# Mutating a helical minibinder against a DH domain

A histidine sits on a helix of the target, a DH domain-containing protein from jawed vertebrates, offering both a ring to pack against and hydrogen-bonding nitrogens beside a hydrophobic patch. The binder is a three-helix miniprotein of 66 residues. All structures and binding effects here are computed, not measured.

Target sequence: ALRSKGQTELDLEKGLEMRKWVLSGILASEETYLSHLEALLLPMKPLKAAATTSQPVLTSQQIETIFFKVPELYEIHKEFYDGLCPRVQQWSHQQRVGDLFQKLNLRARSNKDGKDQVTKNSLETLLYKPVDRVTRSTLVLHDLLKHTPPSHPDHPLLQDALRISQNFLSSINEEITPRRQSMTVKKGE

Starting binder: YEEIEELLERLMRIRREAFQSDTDSEEFIKEIRELFLKLLRLAGASDDVIEEIDDAFDYLLRRRRQ

Predicted structure:
Amino acid sequence: ALRSKGQTELDLEKGLEMRKWVLSGILASEETYLSHLEALLLPMKPLKAAATTSQPVLTSQQIETIFFKVPELYEIHKEFYDGLCPRVQQWSHQQRVGDLFQKLNLRARSNKDGKDQVTKNSLETLLYKPVDRVTRSTLVLHDLLKHTPPSHPDHPLLQDALRISQNFLSSINEEITPRRQSMTVKKGE
Amino acid sequence: YEEIEELLERLMRIRREAFQSDTDSEEFIKEIRELFLKLLRLAGASDDVIEEIDDAFDYLLRRRRQ
């Protein structure tokens, strides 16, 4: 019994440290992702300005395609990073992060649902609606839950965030599965 | 015109890879830098604008090394 209690306390402390370690890796990954998005955004304003001259080399549609959703993704992930960073720096046993993941995953879903006029562009499929990032988020949440006991105040928040990302991933797979007949435009137009 | 189409295809590939990379971010950003500076030049951006953007890429690359 006493030996059993001591082992349980050590397991809880290991889980709390593993949570911090996992989150530190997420911060590093987000920092890299943000730098990639920043690099894509640096030329946006001057490229748009050059395209409004009398003989533009790039069309407005091409420019919209290049930067499609990049500013929105940067804003979403910057907010997540800015929220997460101080919590990891001032880490405690009871620290919660699940609310940040809930918000991140909901904003990613909203970003997909906006701009319906862009859904007809083949670029939507090429953008993949960051399938890799959604898959990564799901794996990270699963890892965090392994180290978060059910009694921890973060557990239900992380579970909900996981559910959101899993449902989002399922909906993405449905959209990219081709319907052979329905993809043919009737040439009666 | 073919040169622009090739640059755009490379740029779209690089956009897709941005969400997959877990290493070697410096090389990725350097490739983005090369492509966008070429696009700005072809689009007629002034030398001052190109230098400003090039300096911004230098700053981004230096920040990552710290």
């Amino acid at each position: 019994a006493l030996r059993s209690k001591g082992q349980t306390e050590l397991d809880l402390e290991k889980g709390l440290e593993m949570r911090k370690w996992v989150l530190s890796g997420i911060l590093a990954s987000e920092e890299t992702y943000l730098s990639h998005l920043e690099a894509l955004l640096l030329p946006m304003k001057p490229l748009k300005a050059a395209a409004t001259t009398s003989q533009p080399v790039l069309t407005s549609q091409q420019i919209e395609t290049i930067f499609f959703k990049v500013p929105e993704l940067y804003e979403i992930h910057k907010e997540f990073y800015d929220g997460l960073c101080p919590r990891v720096q001032q880490w405690s046993h009871q620290q919660r992060v699940g609310d940040l993941f809930q918000k991140l995953n909901l904003r990613a879903r909203s970003n997909k649902d906006g701009k319906d006029q862009v859904t007809k562009n083949s670029l939507e499929t090429l953008l993949y609606k960051p399938v890799d990032r959604v898959t990564r988020s799901t794996l990270v949440l699963h890892d965090l839950l392994k180290h978060t006991p059910p009694s921890h105040p973060d557990h239900p928040l992380l579970q909900d965030a996981l559910r959101i990302s899993q449902n989002f991933l399922s909906s993405i797979n449905e959209e990219i599965t081709p319907r052979r007949q329905s993809m043919t435009v009737k040439k009666g137009e | 015109y073919e040169e622009i189409e090739e640059l755009l295809e490379r740029l779209m590939r690089i956009r897709r890879e941005a969400f997959q990379s877990d290493t070697d971010s410096e090389e990725f950003i350097k490739e983005i830098r090369e492509l966008f500076l070429k696009l700005l030049r072809l689009a007629g951006a002034s030398d001052d604008v190109i230098e400003e953007i090039d300096d911004a890429f230098d700053y981004l690359l230096r920040r990552r090394r710290q």

That histidine is target His36. Mutations always refer to the binder, and each step is compared with the current lead, initially the starting design.

## Step 1: R16L+F19W+F28M+R63L

Binder Arg16 grazes target Tyr128, Phe19 packs on target Leu37 and Leu73, Phe28 on target His36, and Arg63 pairs with target Glu38. The combination is predicted to disfavor binding and is dropped. Trp19 moves to target Pro130, Met28 keeps the histidine, Leu16 makes only glancing contact, and Leu63 loses the salt bridge. The larger ring may fit poorly, but no mutation is isolated.

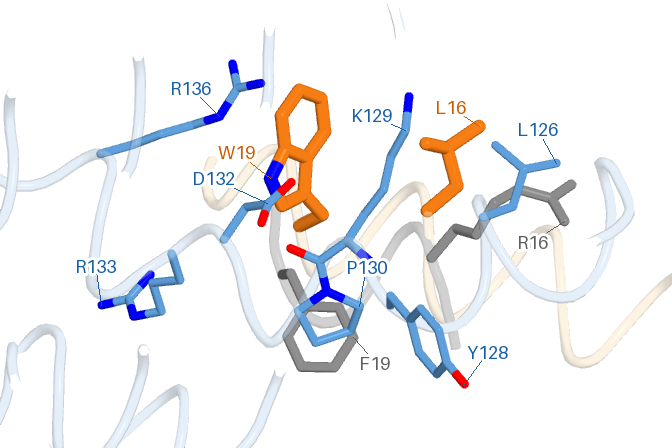
F19W and R16L near target Tyr128, Lys129 and Pro130, with old side chains gray, new ones orange and target residues blue. Throughout, dashed lines are the polar contacts of just the one model drawn; the text follows the consensus of the predictions, so the two can differ.

## Step 2: F19Y+F28K+L40Y

Alongside the two phenylalanines, this step changes helix 2's Leu40, which rests on target Pro46 and Leu47. Predicted binding is severely impaired, and the lead stays. No reliable pose emerges; adding charge and hydroxyls at nonpolar contacts is a plausible cause.

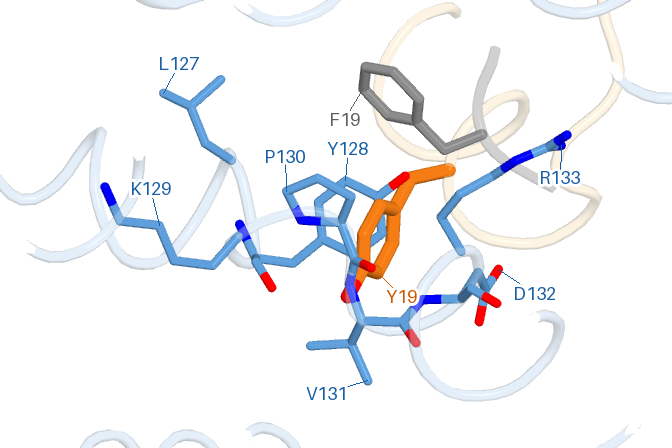
F19Y, overlaid on the lead's pose, near target Leu127 through Arg133.

## Step 3: R63K

Arg63, on helix 3, forms the salt bridge with target Glu38. With lysine introduced, modelled binding is essentially unchanged, and arginine stays. Lys63 makes the same bridge, so the guanidinium group appears unnecessary.

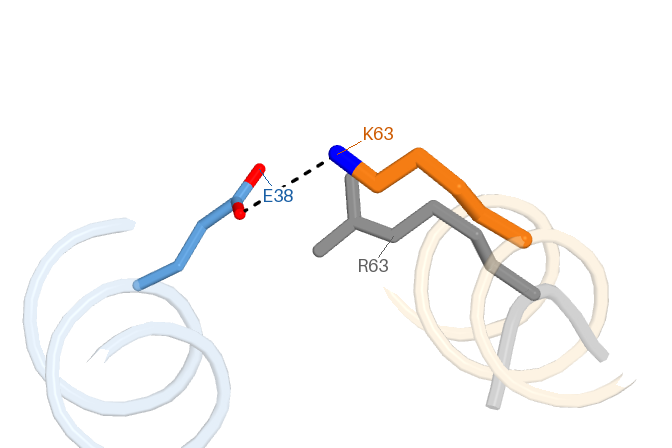
R63K beside target Glu38.

## Step 4: M12K+R15N+R63I

On helix 1, Met12 packs on target Thr65 and Ile66, while Arg15 hydrogen-bonds to the backbone of target Ile66 and Phe68. Arg63 changes too. Against the current lead, the variant computes as worse and is set aside. Lys12 and Asn15 turn to target Leu126, Asn15 also bonds to the target Leu127 backbone, and Ile63 has no steady partner. Losing the grip around target Ile66 may be the cost.

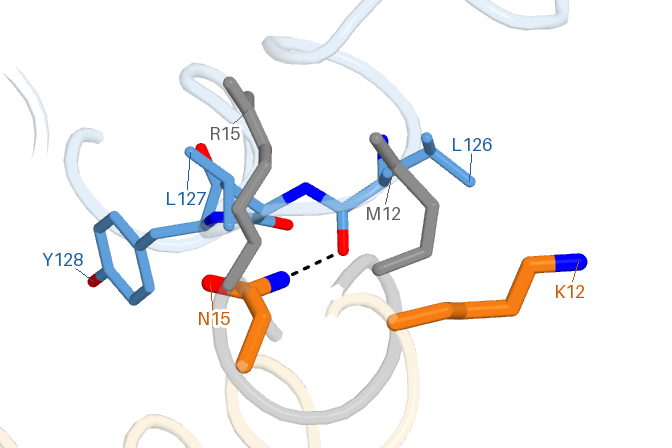
R15N and M12K near target Leu126, Leu127 and Tyr128, with the old binder overlaid on the new pose.

## Step 5: Q20I

Gln20 ends helix 1 and lies against target Asp132. The variant gives predicted affinity parity and is not kept. Ile20 only brushes target Asp132 and Arg136, suggesting that the glutamine's packing adds little.

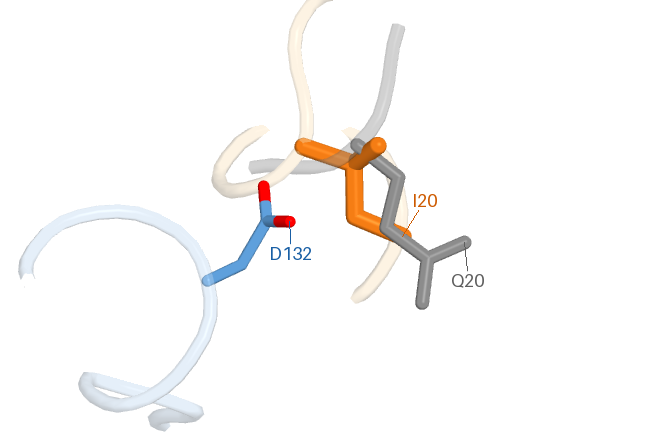
Q20I beside target Asp132.

## Step 6: R16D+L39Y+A56E

Binder Arg16 is peripheral, Leu39 packs on target Leu47 and Leu58, and Ala56 on target Leu42. These mutations are predicted to disfavor binding strongly and are dropped. The model finds no dependable pose. Tyrosine may crowd the leucines, and glutamate is an unlikely match for a nonpolar contact.

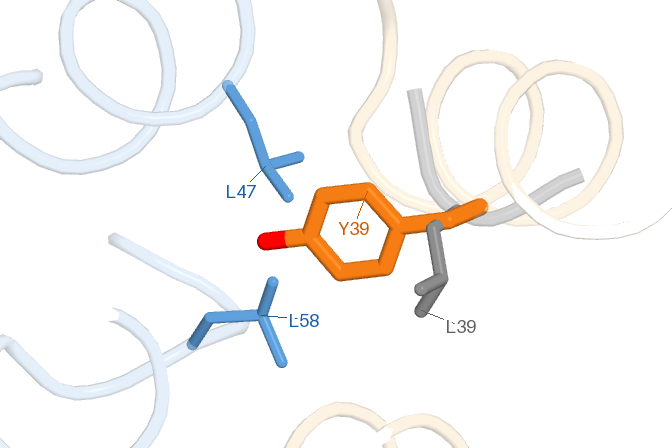
L39Y, overlaid on the lead's pose, near target Leu47 and Leu58.

## Step 7: R16A+F57Y+R64M

Besides Arg16, this step changes helix 3's Phe57, which packs on target Ala39 and Leu42, and Arg64, which hydrogen-bonds to target Ser35. Predicted binding is improved, and the variant becomes the current lead. Tyr57 keeps its packing and adds a hydrogen bond to the target Ala39 backbone, Met64 packs on target Ser35, and Ala16 has no steady contact. The new bond may help, as may removing positive charge near target Lys129; their shares are unresolved.

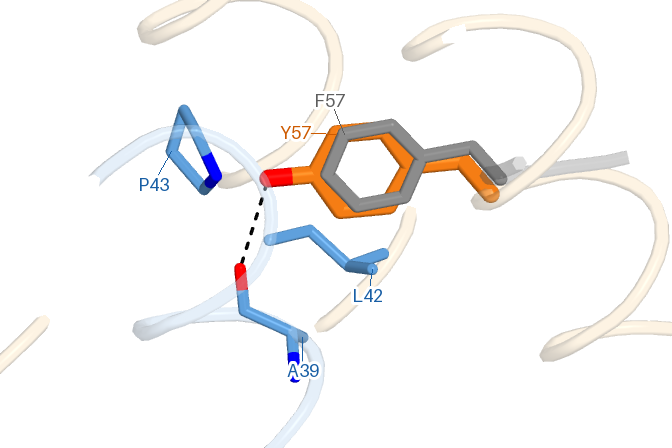
F57Y beside target Ala39, Leu42 and Pro43.

## Step 8: A18G+F36K+A45K+M64L

Binder Phe36 nestles among target Leu40, Pro43, Leu47, Ile66 and Phe67. Ala18's backbone bonds to target His36, Met64 touches target Ser35, and loop residue Ala45 has no steady partner. With these mutations, modelled binding is greatly weakened, so the lead stands. No pose is trustworthy. Burying lysine in the hydrophobic pocket is the likeliest culprit, though it is not tested alone.

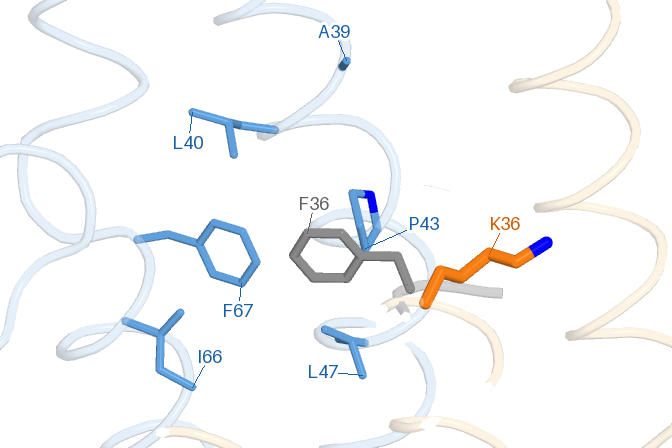
F36K among target Leu40, Pro43, Leu47, Ile66 and Phe67.

## Step 9: D22S

Asp22, in the loop after helix 1, makes no lasting target contact. The variant computes as equivalent to the current lead and is not adopted. Ser22 finds no partner either, which probably explains the indifference.

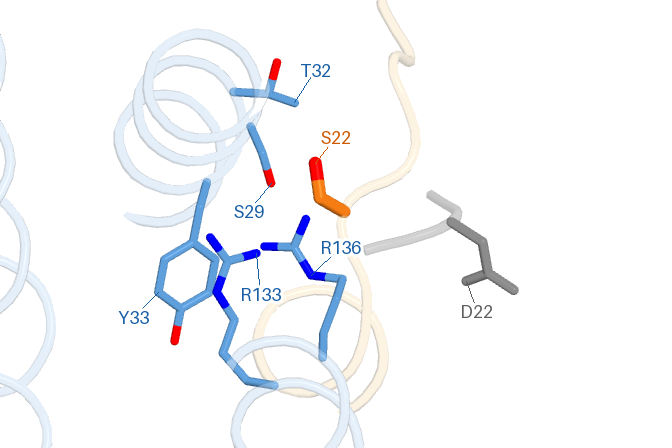
D22S near target Ser29, Thr32 and Tyr33, with the old binder overlaid on the new pose.

## Step 10: R15W+S25E+I53W+M64Y

Binder Arg15 bonds to the backbone of target Ile66 and Phe68, and Ser25 to target His36. Ile53 packs on target Pro46, and Met64 on target Ser35. The variant shows a large predicted affinity loss and is discarded. The pose shifts: Trp15 lies on target His36, Leu37, Leu40 and Lys129, Glu25 bonds to target Thr32, Trp53 spreads toward target Leu42, and Tyr64 scarcely touches. The added bulk apparently cannot replace the original hydrogen bonds.

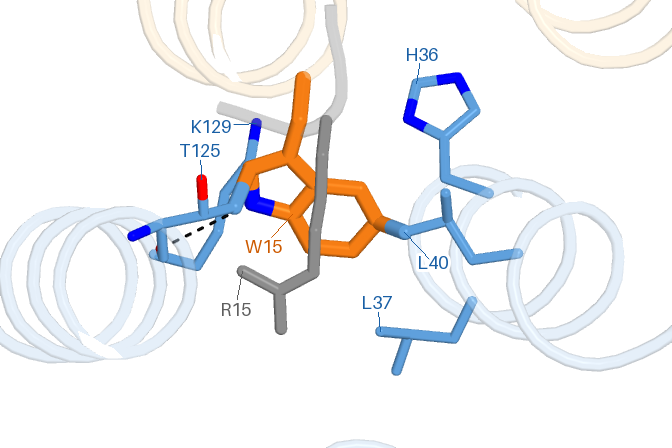
R15W near target His36, Leu37, Leu40 and Lys129, with the old binder overlaid on the new pose.

## Step 11: L8I+A43G+L60H

Binder Leu8 packs on target Leu58, Gln62 and Ile66, Ala43 skims target Leu47, Ala50 and Val57, and Leu60 covers target Ser35, Glu38 and Ala39. The predicted influence on binding is neutral, and the lead is unchanged. His60 hydrogen-bonds to target Ser35 but leaves Ala39, Ile8 loses target Leu58, and Gly43 stays marginal. Gains and losses may cancel.

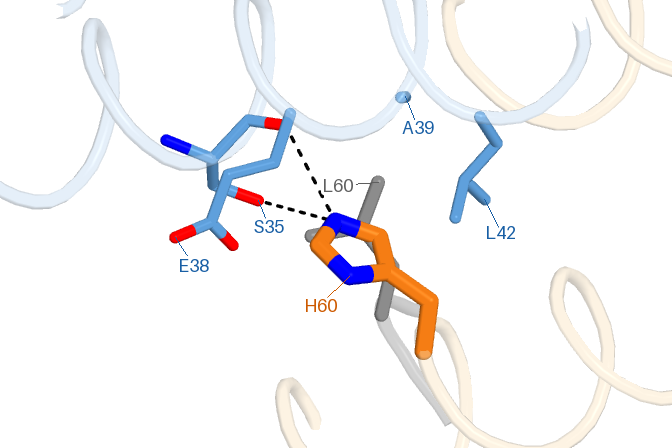
L60H beside target Ser35, Glu38 and Ala39.

## Step 12: F19L

In the current lead, Phe19 packs on target Tyr33, Leu37 and Leu73. Predicted binding under F19L is improved, and the mutation is carried forward. Leu19 packs on target Leu40, and its backbone bonds to target Tyr33. Binder Ser21 and Asp22 gain hydrogen bonds to target His36 and Ser29, while Ser25 loses its bond to the histidine. A smaller side chain seems to let the neighboring loop settle against the target helix.

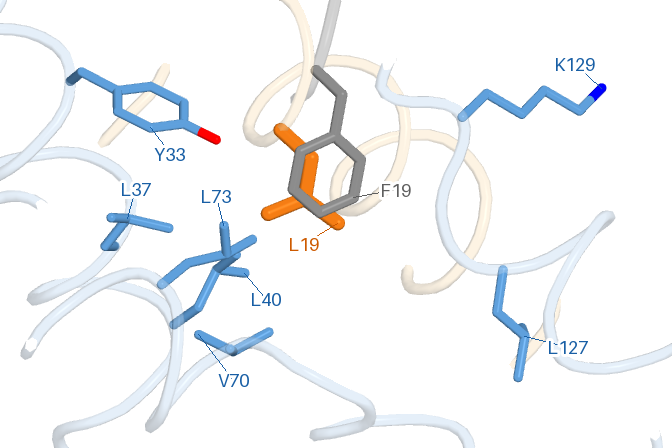
F19L among target Tyr33, Leu37, Leu40 and Leu73.

## Step 13: Y1N+L8I+A18L+A43G

Binder Tyr1 has no steady contact, Leu8 and Ala43 sit as before, and Ala18 touches target Leu40 while its backbone bonds to target His36. With these mutations introduced, modelled binding is improved, giving a new lead. Leu18 keeps both contacts and also packs on the histidine, to which binder Ser25 bonds again. Ile8 loses target Ile66, while Asn1 and Gly43 touch little or nothing. Since L8I and A43G were part of neutral step 11, A18L is the likeliest contributor, though it is not isolated.

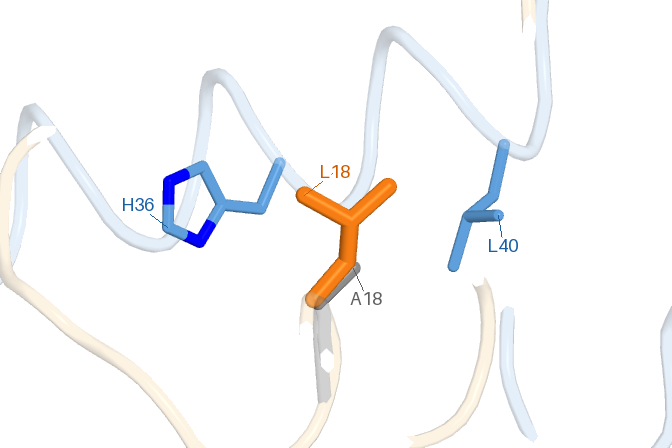
A18L beside target His36 and Leu40.

## Step 14: L19F+F36L+V49E

Binder Leu19 touches target Tyr33 and Leu40, Phe36 fills the hydrophobic pocket, and Val49 packs on target Pro46. Relative to the current lead, the variant computes as worse and is dropped. Phe19 loses the backbone bond, Leu36 no longer reaches target Leu47, Ile66 or Phe67, and Glu49 has no steady contact. Undoing F19L and underfilling the pocket probably both matter.

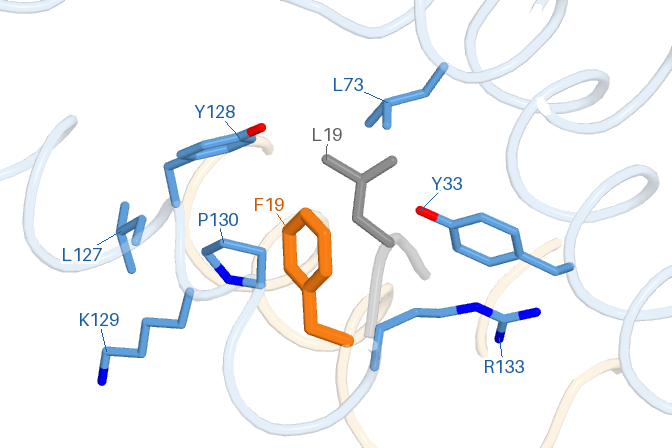
L19F near target Leu73, Tyr128, Lys129 and Pro130, with the old binder overlaid on the new pose.

## Step 15: R63L

Arg63 still pairs with target Glu38. The variant gives predicted affinity parity, and arginine is retained. Leu63 has no steady contact, so the bridge appears dispensable, and the losses in steps 1 and 4 likely arise elsewhere.

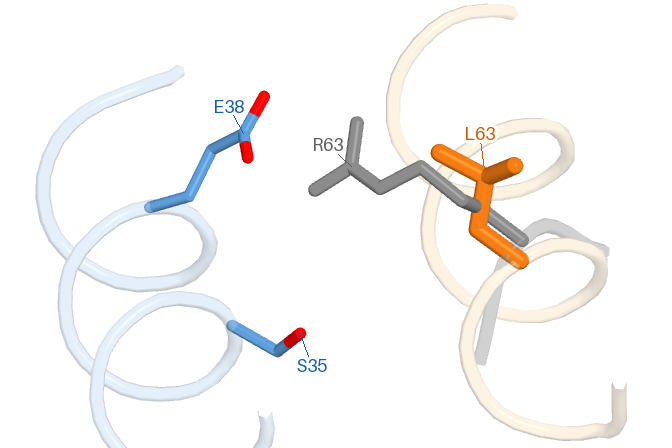
R63L near target Ser35 and Glu38.

## What this target wants from a binder

The best design is the step 13 variant, carrying Y1N+L8I+R16A+A18L+F19L+A43G+F57Y+R64M. It is predicted to bind far better than the start, with a confidently modelled interface.

Final binder: NEEIEELIERLMRIRAELLQSDTDSEEFIKEIRELFLKLLRLGGASDDVIEEIDDAYDYLLRRMRQ

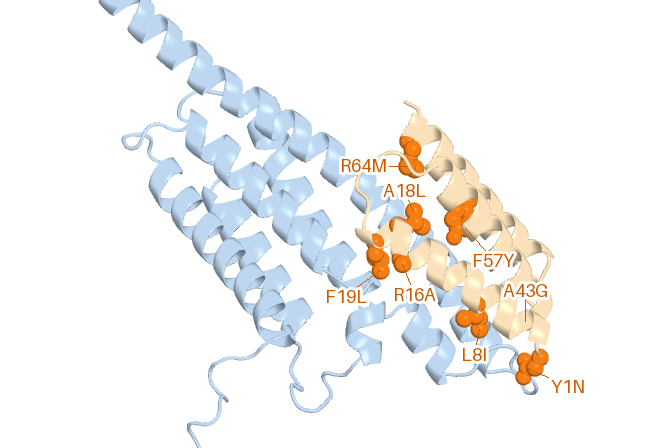
The final complex, with the target pale blue, the binder pale orange and side chains that differ from the start as orange spheres.

The predictions favor a hydrophobic center: binder Phe36 in the pocket formed by target Leu40, Pro43, Leu47, Ile66 and Phe67, with binder Leu40, Val49 and Ile53 on target Pro46. On helix 1, they favor Met12 against target Ile66 and Arg15 reaching the target backbone. Around target His36, they favor leucines at binder positions 18 and 19 and a loop that supplies hydrogen bonds. On helix 3, Tyr57 combines packing with a backbone bond to target Ala39.

Binder positions 20, 22 and 63 tolerate the changes tried. The predictions argue against aromatics at position 19, charges at nonpolar contacts, shrinking Phe36 and replacing Arg15. Only the preference for leucine over phenylalanine at 19 rests on an isolated mutation; the other cautions are inferred from combinations.